Client: The target is a DUF4288 domain-containing protein from Pseudomonadota: MKEWYSVKGLFRWYFKSNGKTDRIEERVLLFKASDFDDALNLAEREATKYCALDRKANFSIEPVGWWHAYWIGDEPASGAEVFSRGCETNLEAQAFVRRYYPKSHHGSANKPKRSVS

The starting nanobody, numbered sequentially along its chain, is: QVQLVESGGGLVQAGGSLRLSCAASGFTVKIDKSAWYRQAPGKEREWVAAILPGSGSTRYADSVKGRFTISRDNAKNTVYLQMNSLKPEDTAVYYCNVLIVLNPRGATRYWGQGTQVTVSA

Predicted starting complex, target first:
Amino acid sequence: MKEWYSVKGLFRWYFKSNGKTDRIEERVLLFKASDFDDALNLAEREATKYCALDRKANFSIEPVGWWHAYWIGDEPASGAEVFSRGCETNLEAQAFVRRYYPKSHHGSANKPKRSVS
Amino acid sequence: QVQLVESGGGLVQAGGSLRLSCAASGFTVKIDKSAWYRQAPGKEREWVAAILPGSGSTRYADSVKGRFTISRDNAKNTVYLQMNSLKPEDTAVYYCNVLIVLNPRGATRYWGQGTQVTVSA
């Protein structure tokens, strides 16, 4: 029996010229799968296709190798929890945010207003 | 924080035996599907054996069938690889790969750091 899962994976974008990392991308995708292992295998296969896409001449993309599957169950509807992951830490919340979510830009609020006007 | 600690590797003569261990530690930890892989110098990492959750069904690569046995001790959160009748071609770094269920809704796949097995002629 297959159910809904989400899978989060990390992807490294790197410059073709020198191999240096440009960014780490987090992706969360939905899969119908029979269990956690099947969901993770489906995600790895999708990742191969994703990384093979020719997006930019000066970048390549590869999976980092870290994967987390989340069991949803029934097809998600509005308000459904489709991802959750706990992280054990000794950091206070604001320090945690600074450490792991630095320089966050929230949606269109960070886009230049001049380009609209 | 989940950690995998591999042990039991070393130098052994052909025909000998070793038992590898892969212990998971951390907060609430439940080992699901587990596997052993190996990587010889200059070669790609290859799958060796797996043990499924529940019934504990096992599967083996053809090159190790009848010589290696994978097992699991759920009370200790440890996966084992008993390696008998070792051959020089079994020389490699052995890695455990485990699916860890941290809560009923989430699981993460982890790799160990590897343990060296060297089989002398």
């Amino acid at each position: 029996m297959k159910e809904w899962y989400s899978v989060k994976g990390l992807f490294r974008w790197y410059f073709k010229s020198n191999g240096k990392t440009d960014r780490i991308e987090e992706r969360v995708l939905l899969f119908k799968a029979s269990d956690f292992d099947d969901a993770l295998n489906l995600a790895e296969r999708e990742a191969t296709k994703y990384c093979a896409l020719d997006r930019k001449a000066n970048f390549s993309i590869e999976p980092v190798g870290w994967w987390h599957a989340y069991w949803i169950g029934d097809e998600p509807a509005s308000g459904a929890e489709v991802f959750s992951r706990g992280c054990e830490t000794n950091l206070e919340a604001q320090a945690f945010v600074r450490r792991y979510y630095p320089k966050s830009h929230h949606g269109s609020a960070n886009k230049p207003k001049r380009s609209v006007s | 924080q989940v950690q995998l600690v591999e042990s039991g590797g070393g130098l052994v003569q052909a025909g000998g035996s070793l038992r590898l261990s892969c212990a998971a530690s951390g907060f609430t930890v439940k080992i699901d599907k587990s596997a052993w892989y190996r990587q010889a110098p200059g070669k790609e990492r290859e799958w060796v054996a797996a043990i499924l959750p529940g019934s504990g069904s096992t599967r083996y690569a053809d090159s190790v069938k009848g010589r290696f046995t994978i097992s699991r001790d759920n009370a200790k959160n440890t996966v084992y690889l008993q390696m008998n009748s070792l051959k020089p071609e079994d020389t490699a770094v052995y890695y455990c790969n485990v699916l860890i269920v941290l809560n009923p809704r989430g699981a993460t796949r982890y790799w160990g750091q590897g343990t060296q097995v060297t089989v002398s002629a």

Consultant: All the structures and binding effects discussed here are predicted by computation, and none is measured.

Client: The first mutant is A107L, in the binder's CDR3. The alanine rests against target F36, and its backbone hydrogen-bonds to target H68 and A69. What happens?

Consultant: The modelled interface deteriorates, so the starting design remains the parent sequence. The mutant has no reliable placement on the target. Leucine may be too bulky where the two backbones come so close.

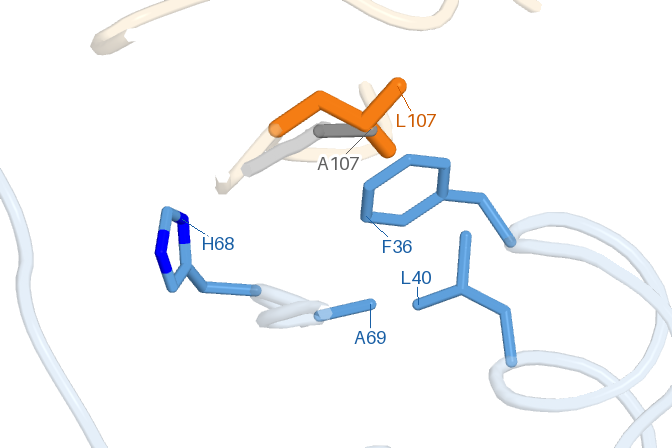
A107L, with the old side chain in gray, the new one in orange, and target F36, L40, H68 and A69 in blue. The close-ups each come from a single predicted structure, whose polar contacts are dashed; the description keeps to bonds found in a majority of the models.

Client: What about G106R, next door? The glycine only grazes target F36, H68 and A69.

Consultant: That is a large predicted loss, and the edit is dropped. No convincing bound arrangement emerges, so I can only infer that a long, positive side chain suits this spot poorly.

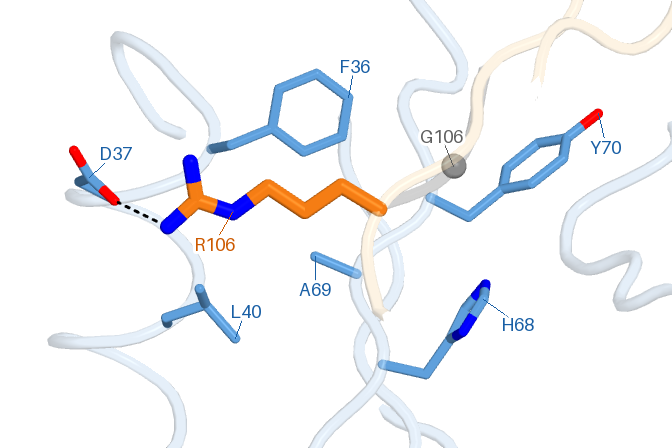
G106R beside target F36, H68, A69 and Y70.

Client: Suppose that glycine changes through G106E, together with L102Y. Binder L102, also in CDR3, has no lasting contact with the target.

Consultant: The modelled interface improves, and both edits enter the parent sequence. E106 lies against target H68 and hydrogen-bonds to it, while Y102 finds no steady partner. Binder A107 gives up its backbone bond to H68, but binder Y110 now meets target W66, and binder W111 sits against target G65 with a bond between their backbones. A carboxylate is a good acceptor for a histidine's hydrogen bond, which makes E106 a plausible contributor, although this mutant cannot separate the edits.

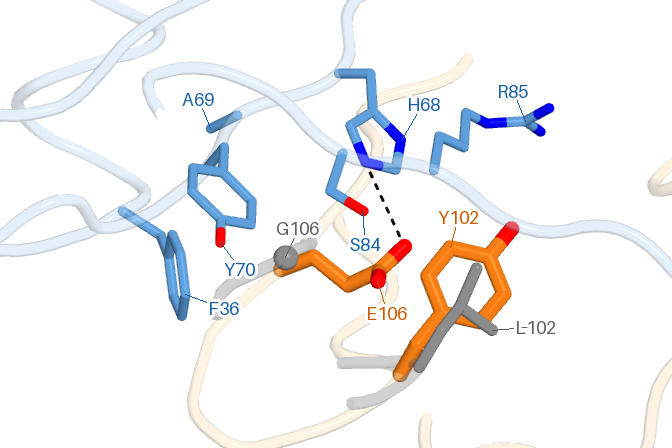
G106E and L102Y, with target F36, H68, A69, Y70, S84 and R85.

Client: How does E106H fare, replacing the glutamate that bonds to target H68?

Consultant: It is expected to reduce affinity sharply, so E106 stays. The mutant cannot be placed with confidence. Histidine can also form hydrogen bonds, but it lacks glutamate's negative charge and flexible reach, and either could matter here.

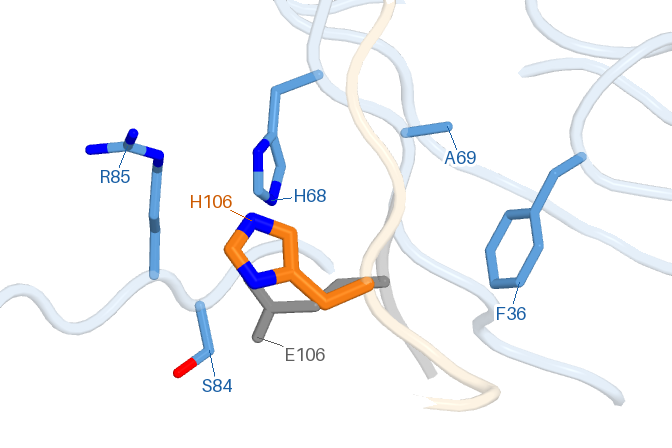
E106H laid onto the parent's pose, near target F36, H68, A69, S84 and R85.

Client: And S34N, in the binder's CDR1? The serine makes no consistent contact with the target.

Consultant: This is a predicted gain, and N34 joins the parent sequence. The asparagine makes no consistent contact either, so the contacts do not explain the result. An indirect effect on the nanobody's own shape is possible.

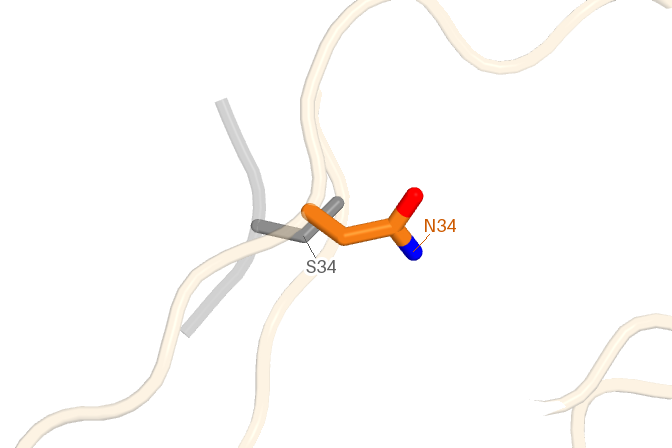
S34N, with no target residue close enough to be drawn.

Client: What does A107L do in this updated parent sequence? The alanine still touches target F36 and pairs with the backbone of target A69.

Consultant: It is predicted to destabilize the complex greatly, and alanine is retained. Leucine keeps both contacts and even reaches target L40, but binder V101 loses its contact with F36. The larger side chain probably crowds the loop around that ring, so touching more of the target need not mean fitting it better.

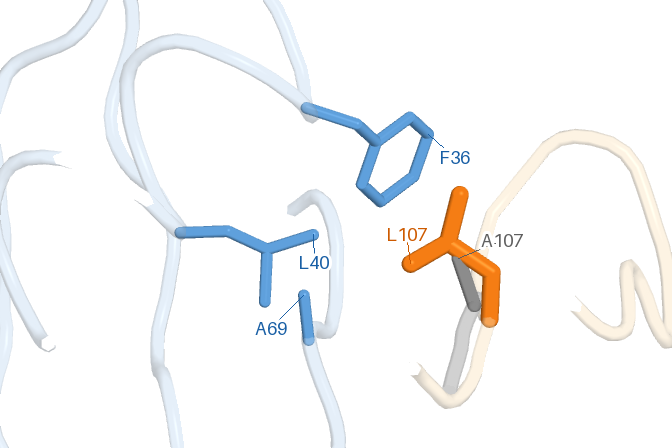
A107L among target F36, L40 and A69.

Client: Next is R105M, in CDR3. The arginine lies against target Y70 and W71 and hydrogen-bonds to Y70 and to the backbone of W71. Its own backbone also pairs with W71.

Consultant: Predicted affinity is about the same, and the parent sequence keeps R105. Methionine preserves the contact with Y70 and the backbone pairing, while the other interactions disappear. This suggests that arginine's charge and side-chain hydrogen bonds add little here.

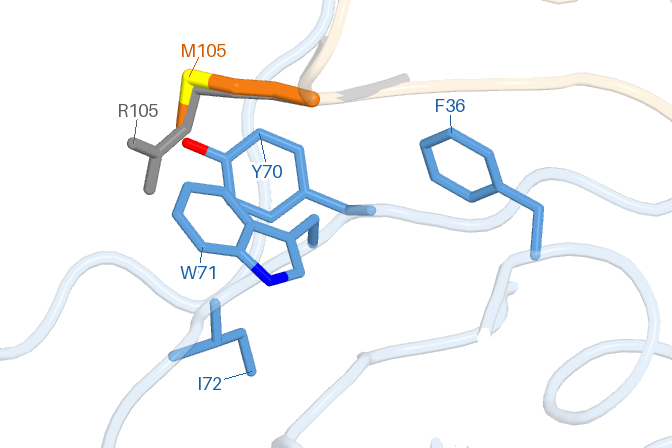
R105M with target F36, Y70, W71 and I72.

Client: Then what about R105F, at that same position against target Y70 and W71?

Consultant: The modelled interface deteriorates badly, and the edit is set aside. There is no trustworthy structure of the complex to inspect. Perhaps the rigid phenyl ring cannot settle where flexible arginine and methionine can, but no contacts are available to confirm that.

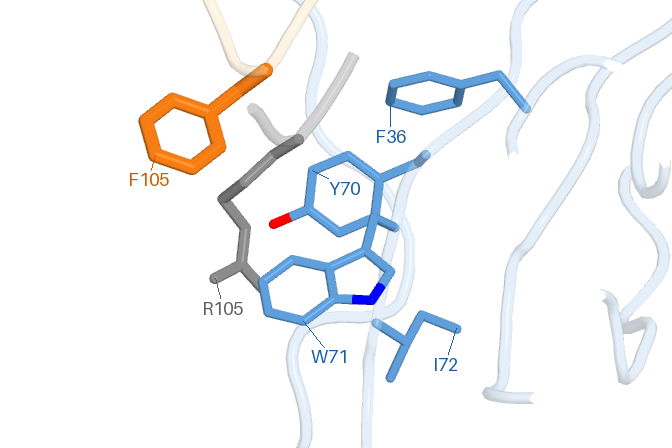
R105F superimposed on the parent's pose, with target F36, Y70, W71 and I72.

Client: Further along CDR3, R109 forms salt bridges with target D37 and E44. It also touches the target's L40, hydrogen-bonds to its N41 and pairs with its backbone at W67. What does R109Y do?

Consultant: It brings a large predicted loss, so R109 remains. Tyrosine keeps the backbone pairing, lies against D37, L40 and W67, and hydrogen-bonds to D37. Both salt bridges and the bond to N41 are gone, however. A neutral ring apparently cannot replace a positive charge beside this acidic face of the target's helix.

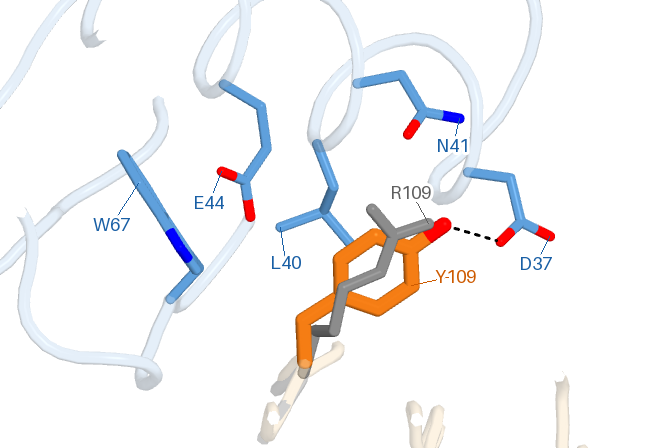
R109Y facing target D37, L40, N41, E44 and W67.

Client: Consider A107G with Y110G. Binder A107 contacts target F36 and the backbone of A69, and binder Y110 leans on target W66.

Consultant: Together they are expected to reduce affinity greatly, and neither is kept. The binder finds no well-defined position. Glycines remove nonpolar surface and make a backbone more flexible, either of which could be responsible, and I cannot divide the loss between the edits.

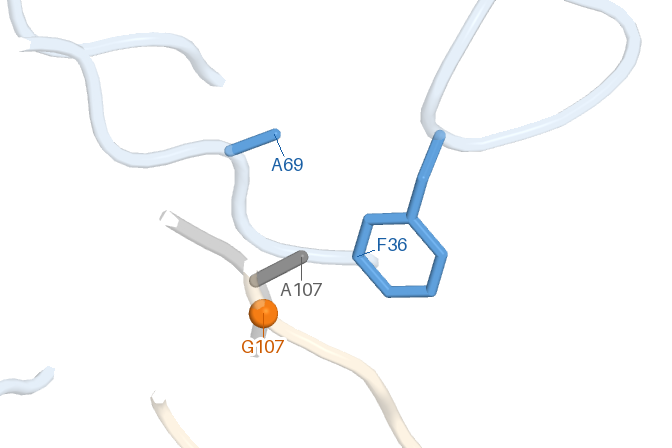
The A107G edit, with target F36 and A69.

Client: What about P104T? This CDR3 proline only brushes target F36 and W71.

Consultant: It is predicted to stabilize the complex, and T104 is carried into the parent sequence. Threonine brushes the same residues just as lightly, so the contacts offer no explanation. Removing proline's backbone constraint might let the neighboring residues sit more comfortably.

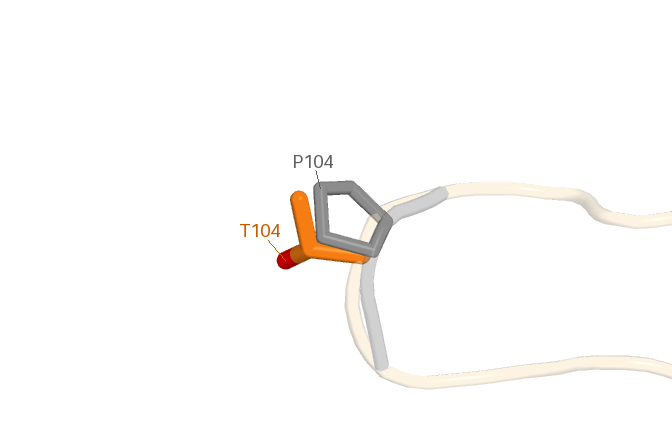
P104T, with no target residue near enough to be shown.

Client: How does R109Q compare? The arginine still bridges target D37 and E44, and contacts L40, N41 and W67.

Consultant: The predicted loss is severe, and the parent sequence is unchanged. No dependable binding geometry appears. Glutamine can hydrogen-bond but is shorter and uncharged, which fits the idea that this position needs its salt bridges.

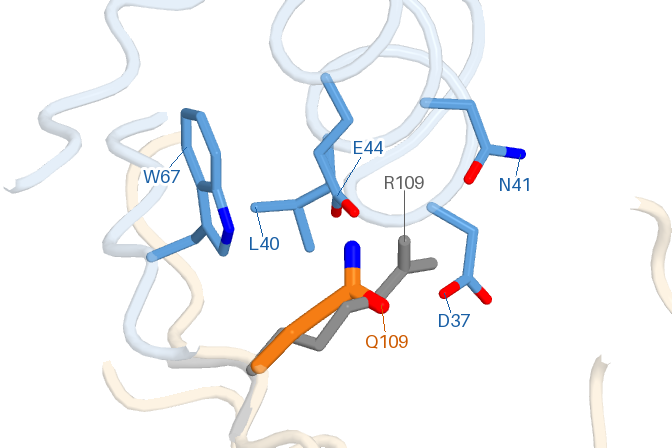
R109Q laid onto the parent's pose, with target D37, L40, N41, E44 and W67.

Client: Now take R105P with T108I. Binder R105 lies along target Y70 and W71 and bonds to the latter's backbone. Binder T108 touches target W66 and hydrogen-bonds to H68.

Consultant: The modelled interface deteriorates steeply, and both edits are discarded. Proline retains the Y70 contact and a backbone bond to W71, but loses arginine's other interactions. Isoleucine touches W66 and H68, with no hydroxyl to form the hydrogen bond. That missing bond, strain from proline, or both could account for the outcome.

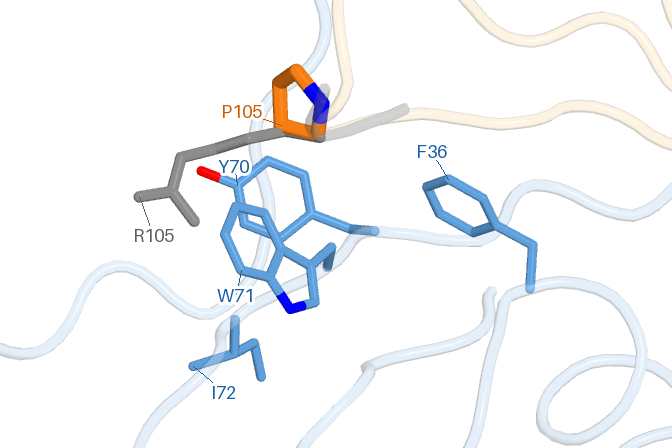
The R105P edit, with target F36, Y70, W71 and I72.

Client: And if the same two residues, with those same contacts, undergo R105M and T108L?

Consultant: That pair is expected to reduce affinity and is not adopted. Methionine again holds on to target Y70 and the W71 backbone, while leucine touches target W66 without bonding to H68. Since R105M alone is about neutral in an earlier parent sequence, T108L is the likelier cause, perhaps through the loss of threonine's hydroxyl.

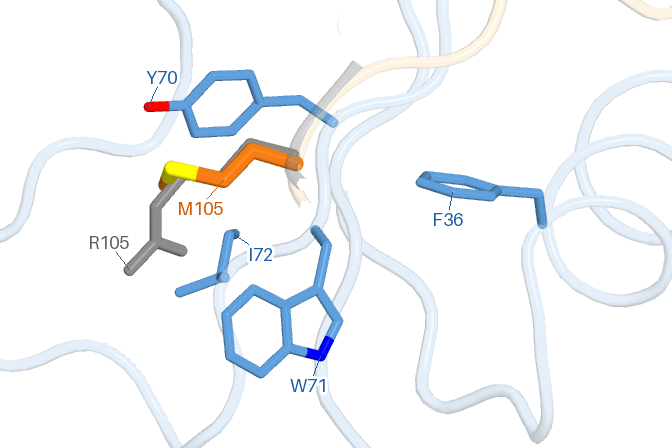
The R105M edit, beside target F36, Y70, W71 and I72.

Client: What happens with K33N and Y110L? Binder K33, in CDR1, forms a salt bridge with target D37, and Y110 rests on target W66.

Consultant: The combination is predicted to destabilize the complex, so K33 and Y110 stay. N33 has no stable target contact, whereas L110 still meets W66. Binder Y102 gains a contact with target H68 and binder R105 a hydrogen bond to target Y70, apparently without making up the difference. The lost salt bridge is a reasonable suspect, but so is the smaller surface against W66.

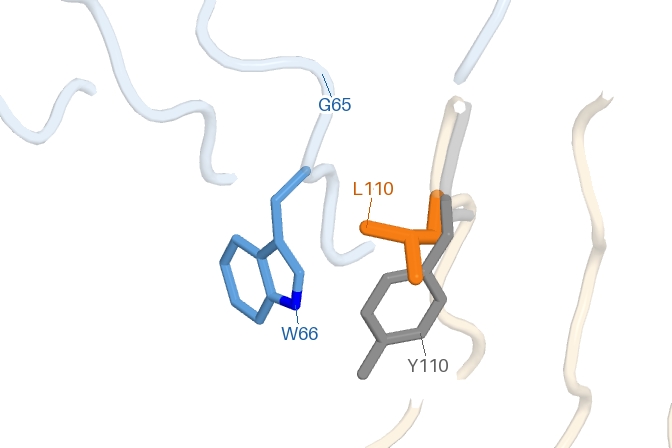
The Y110L edit, with target G65 and W66.

Client: E106G restores the starting residue. In the parent sequence, the glutamate hydrogen-bonds to target H68 and lies against both H68 and Y70. What follows?

Consultant: A predicted loss, so glutamate is retained. Glycine merely skims target F36, H68 and A69, although binder Y102 now touches H68. Because Y102 is present with and without this edit, the comparison isolates a contribution from E106, probably through its hold on H68 and Y70.

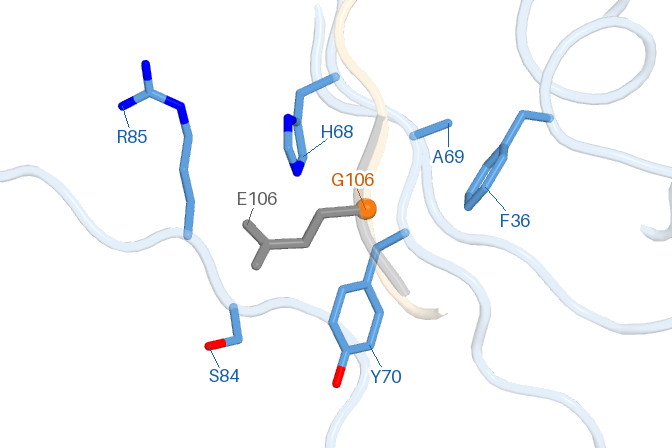
E106G near target F36, H68, A69 and Y70.

Client: What about E106S with A107L? These replace the glutamate on target H68 and Y70, and the alanine on target F36 and A69.

Consultant: This mutant is expected to reduce affinity substantially and goes no further. Serine touches only Y70. Leucine keeps alanine's contacts and adds a backbone bond to H68, which binder Y102 also touches. Meanwhile, binder V101 leaves F36, and binder K33 and R109 both lose their salt bridges to target D37. The loop seems to shift, consistent with crowding by leucine, though losing glutamate may contribute too.

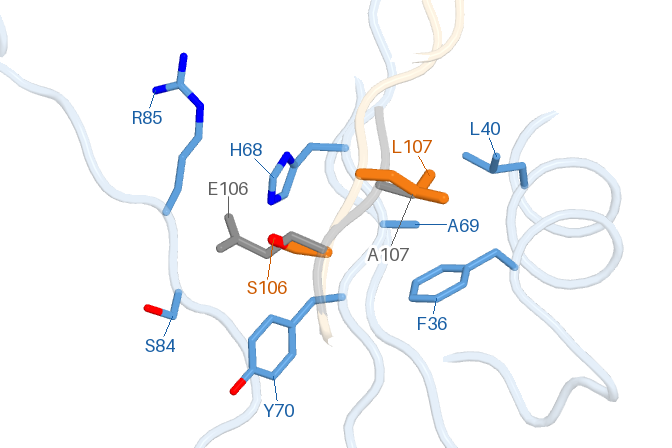
E106S and A107L, with target F36, L40, H68, A69 and Y70.

Client: How about R109K? The arginine spans target D37 and E44, alongside its contacts with L40, N41 and W67.

Consultant: It is predicted to destabilize the complex strongly, and arginine stays. Lysine keeps the bridge to target E44, the L40 contact and the backbone pairing, but misses D37 and N41. A separate salt bridge, from the binder's own E44 to target R45, also disappears. Positive charge alone seems insufficient: arginine's longer, forked side chain can engage several partners at once.

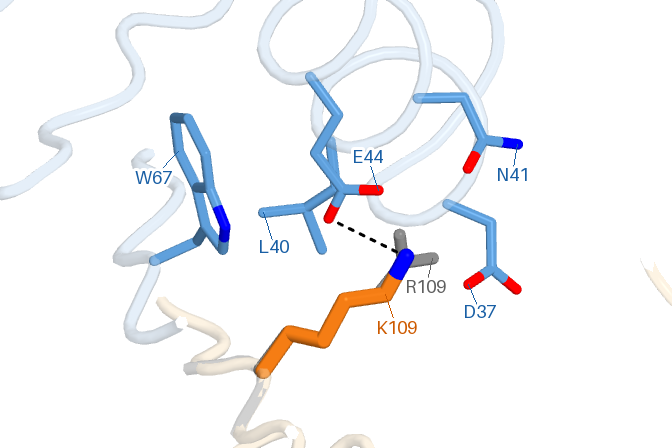
R109K with target D37, L40, N41, E44 and W67.

Client: And R105H? That arginine rests on target Y70 and W71, bonding to the W71 backbone through both its side chain and its main chain.

Consultant: The modelled interface is essentially as good as before, and the parent sequence stands. Histidine keeps contact with both residues and preserves the backbone pairing, losing only the side-chain bond. As with methionine, that bond looks dispensable. A small polar ring is tolerated, so ring shape alone cannot explain the phenylalanine result.

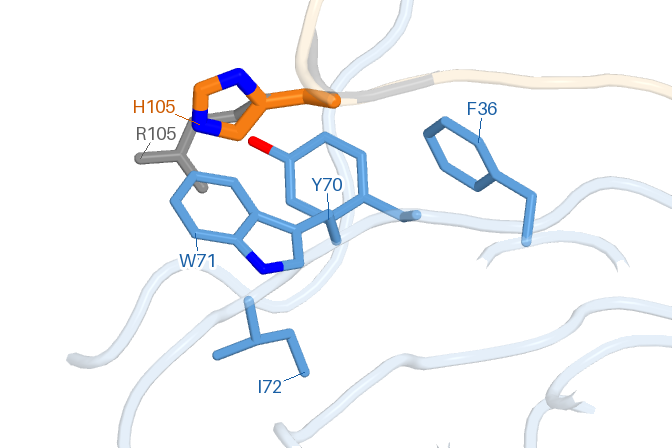
R105H alongside target F36, Y70, W71 and I72.

Client: Which design comes out best overall?

Consultant: The one carrying S34N, L102Y, P104T and G106E. Together these edits are expected to enhance affinity greatly over the start, and the interface is modelled with confidence. Its sequence is: QVQLVESGGGLVQAGGSLRLSCAASGFTVKIDKNAWYRQAPGKEREWVAAILPGSGSTRYADSVKGRFTISRDNAKNTVYLQMNSLKPEDTAVYYCNVLIVYNTREATRYWGQGTQVTVSA

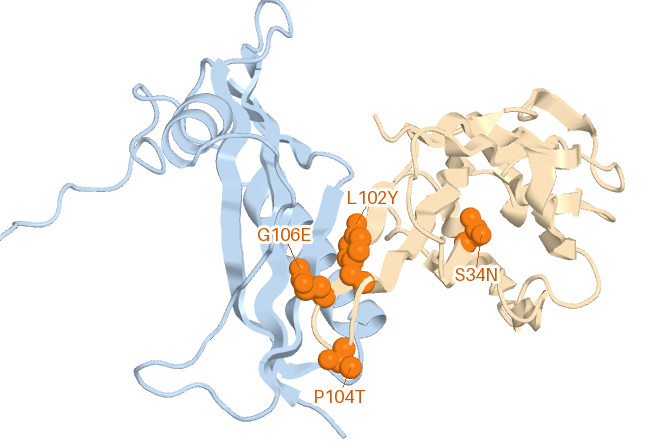
The whole final complex, with the target in pale blue, the binder in pale orange and the side chains that differ from the start as orange spheres.

Client: So what does this target want from a binder?

Consultant: The predictions favor a CDR3 that runs along the target's strand, with binder R105, A107 and R109 pairing backbone to backbone with target W71, A69 and W67. Binder W111 extends that pairing to target G65.

Among the binder's side chains, they favor arginine at 109 to span target D37 and E44, a small alanine at 107 against target F36, and glutamate at 106 for target H68. Threonine at 108, which also bonds to H68, is probably worth keeping. Position 105 accepts arginine, methionine or histidine against target Y70.

Around this core, binder K33 pairs with target D37, binder V101 meets target F36, and binder Y110 meets target W66. The binder's framework E44 and R45 form salt bridges with the target's R45 and E44, respectively. The individual worth of these contacts is unresolved, and binder N34 and T104 are favored for reasons the contacts do not reveal.

The predictions argue against lysine, glutamine or tyrosine at 109, leucine at 107, arginine, histidine or glycine at 106, and phenylalanine at 105. Paired edits also suggest caution with nonpolar replacements at 108, glycines at 107 and 110, and giving up K33 and Y110 together.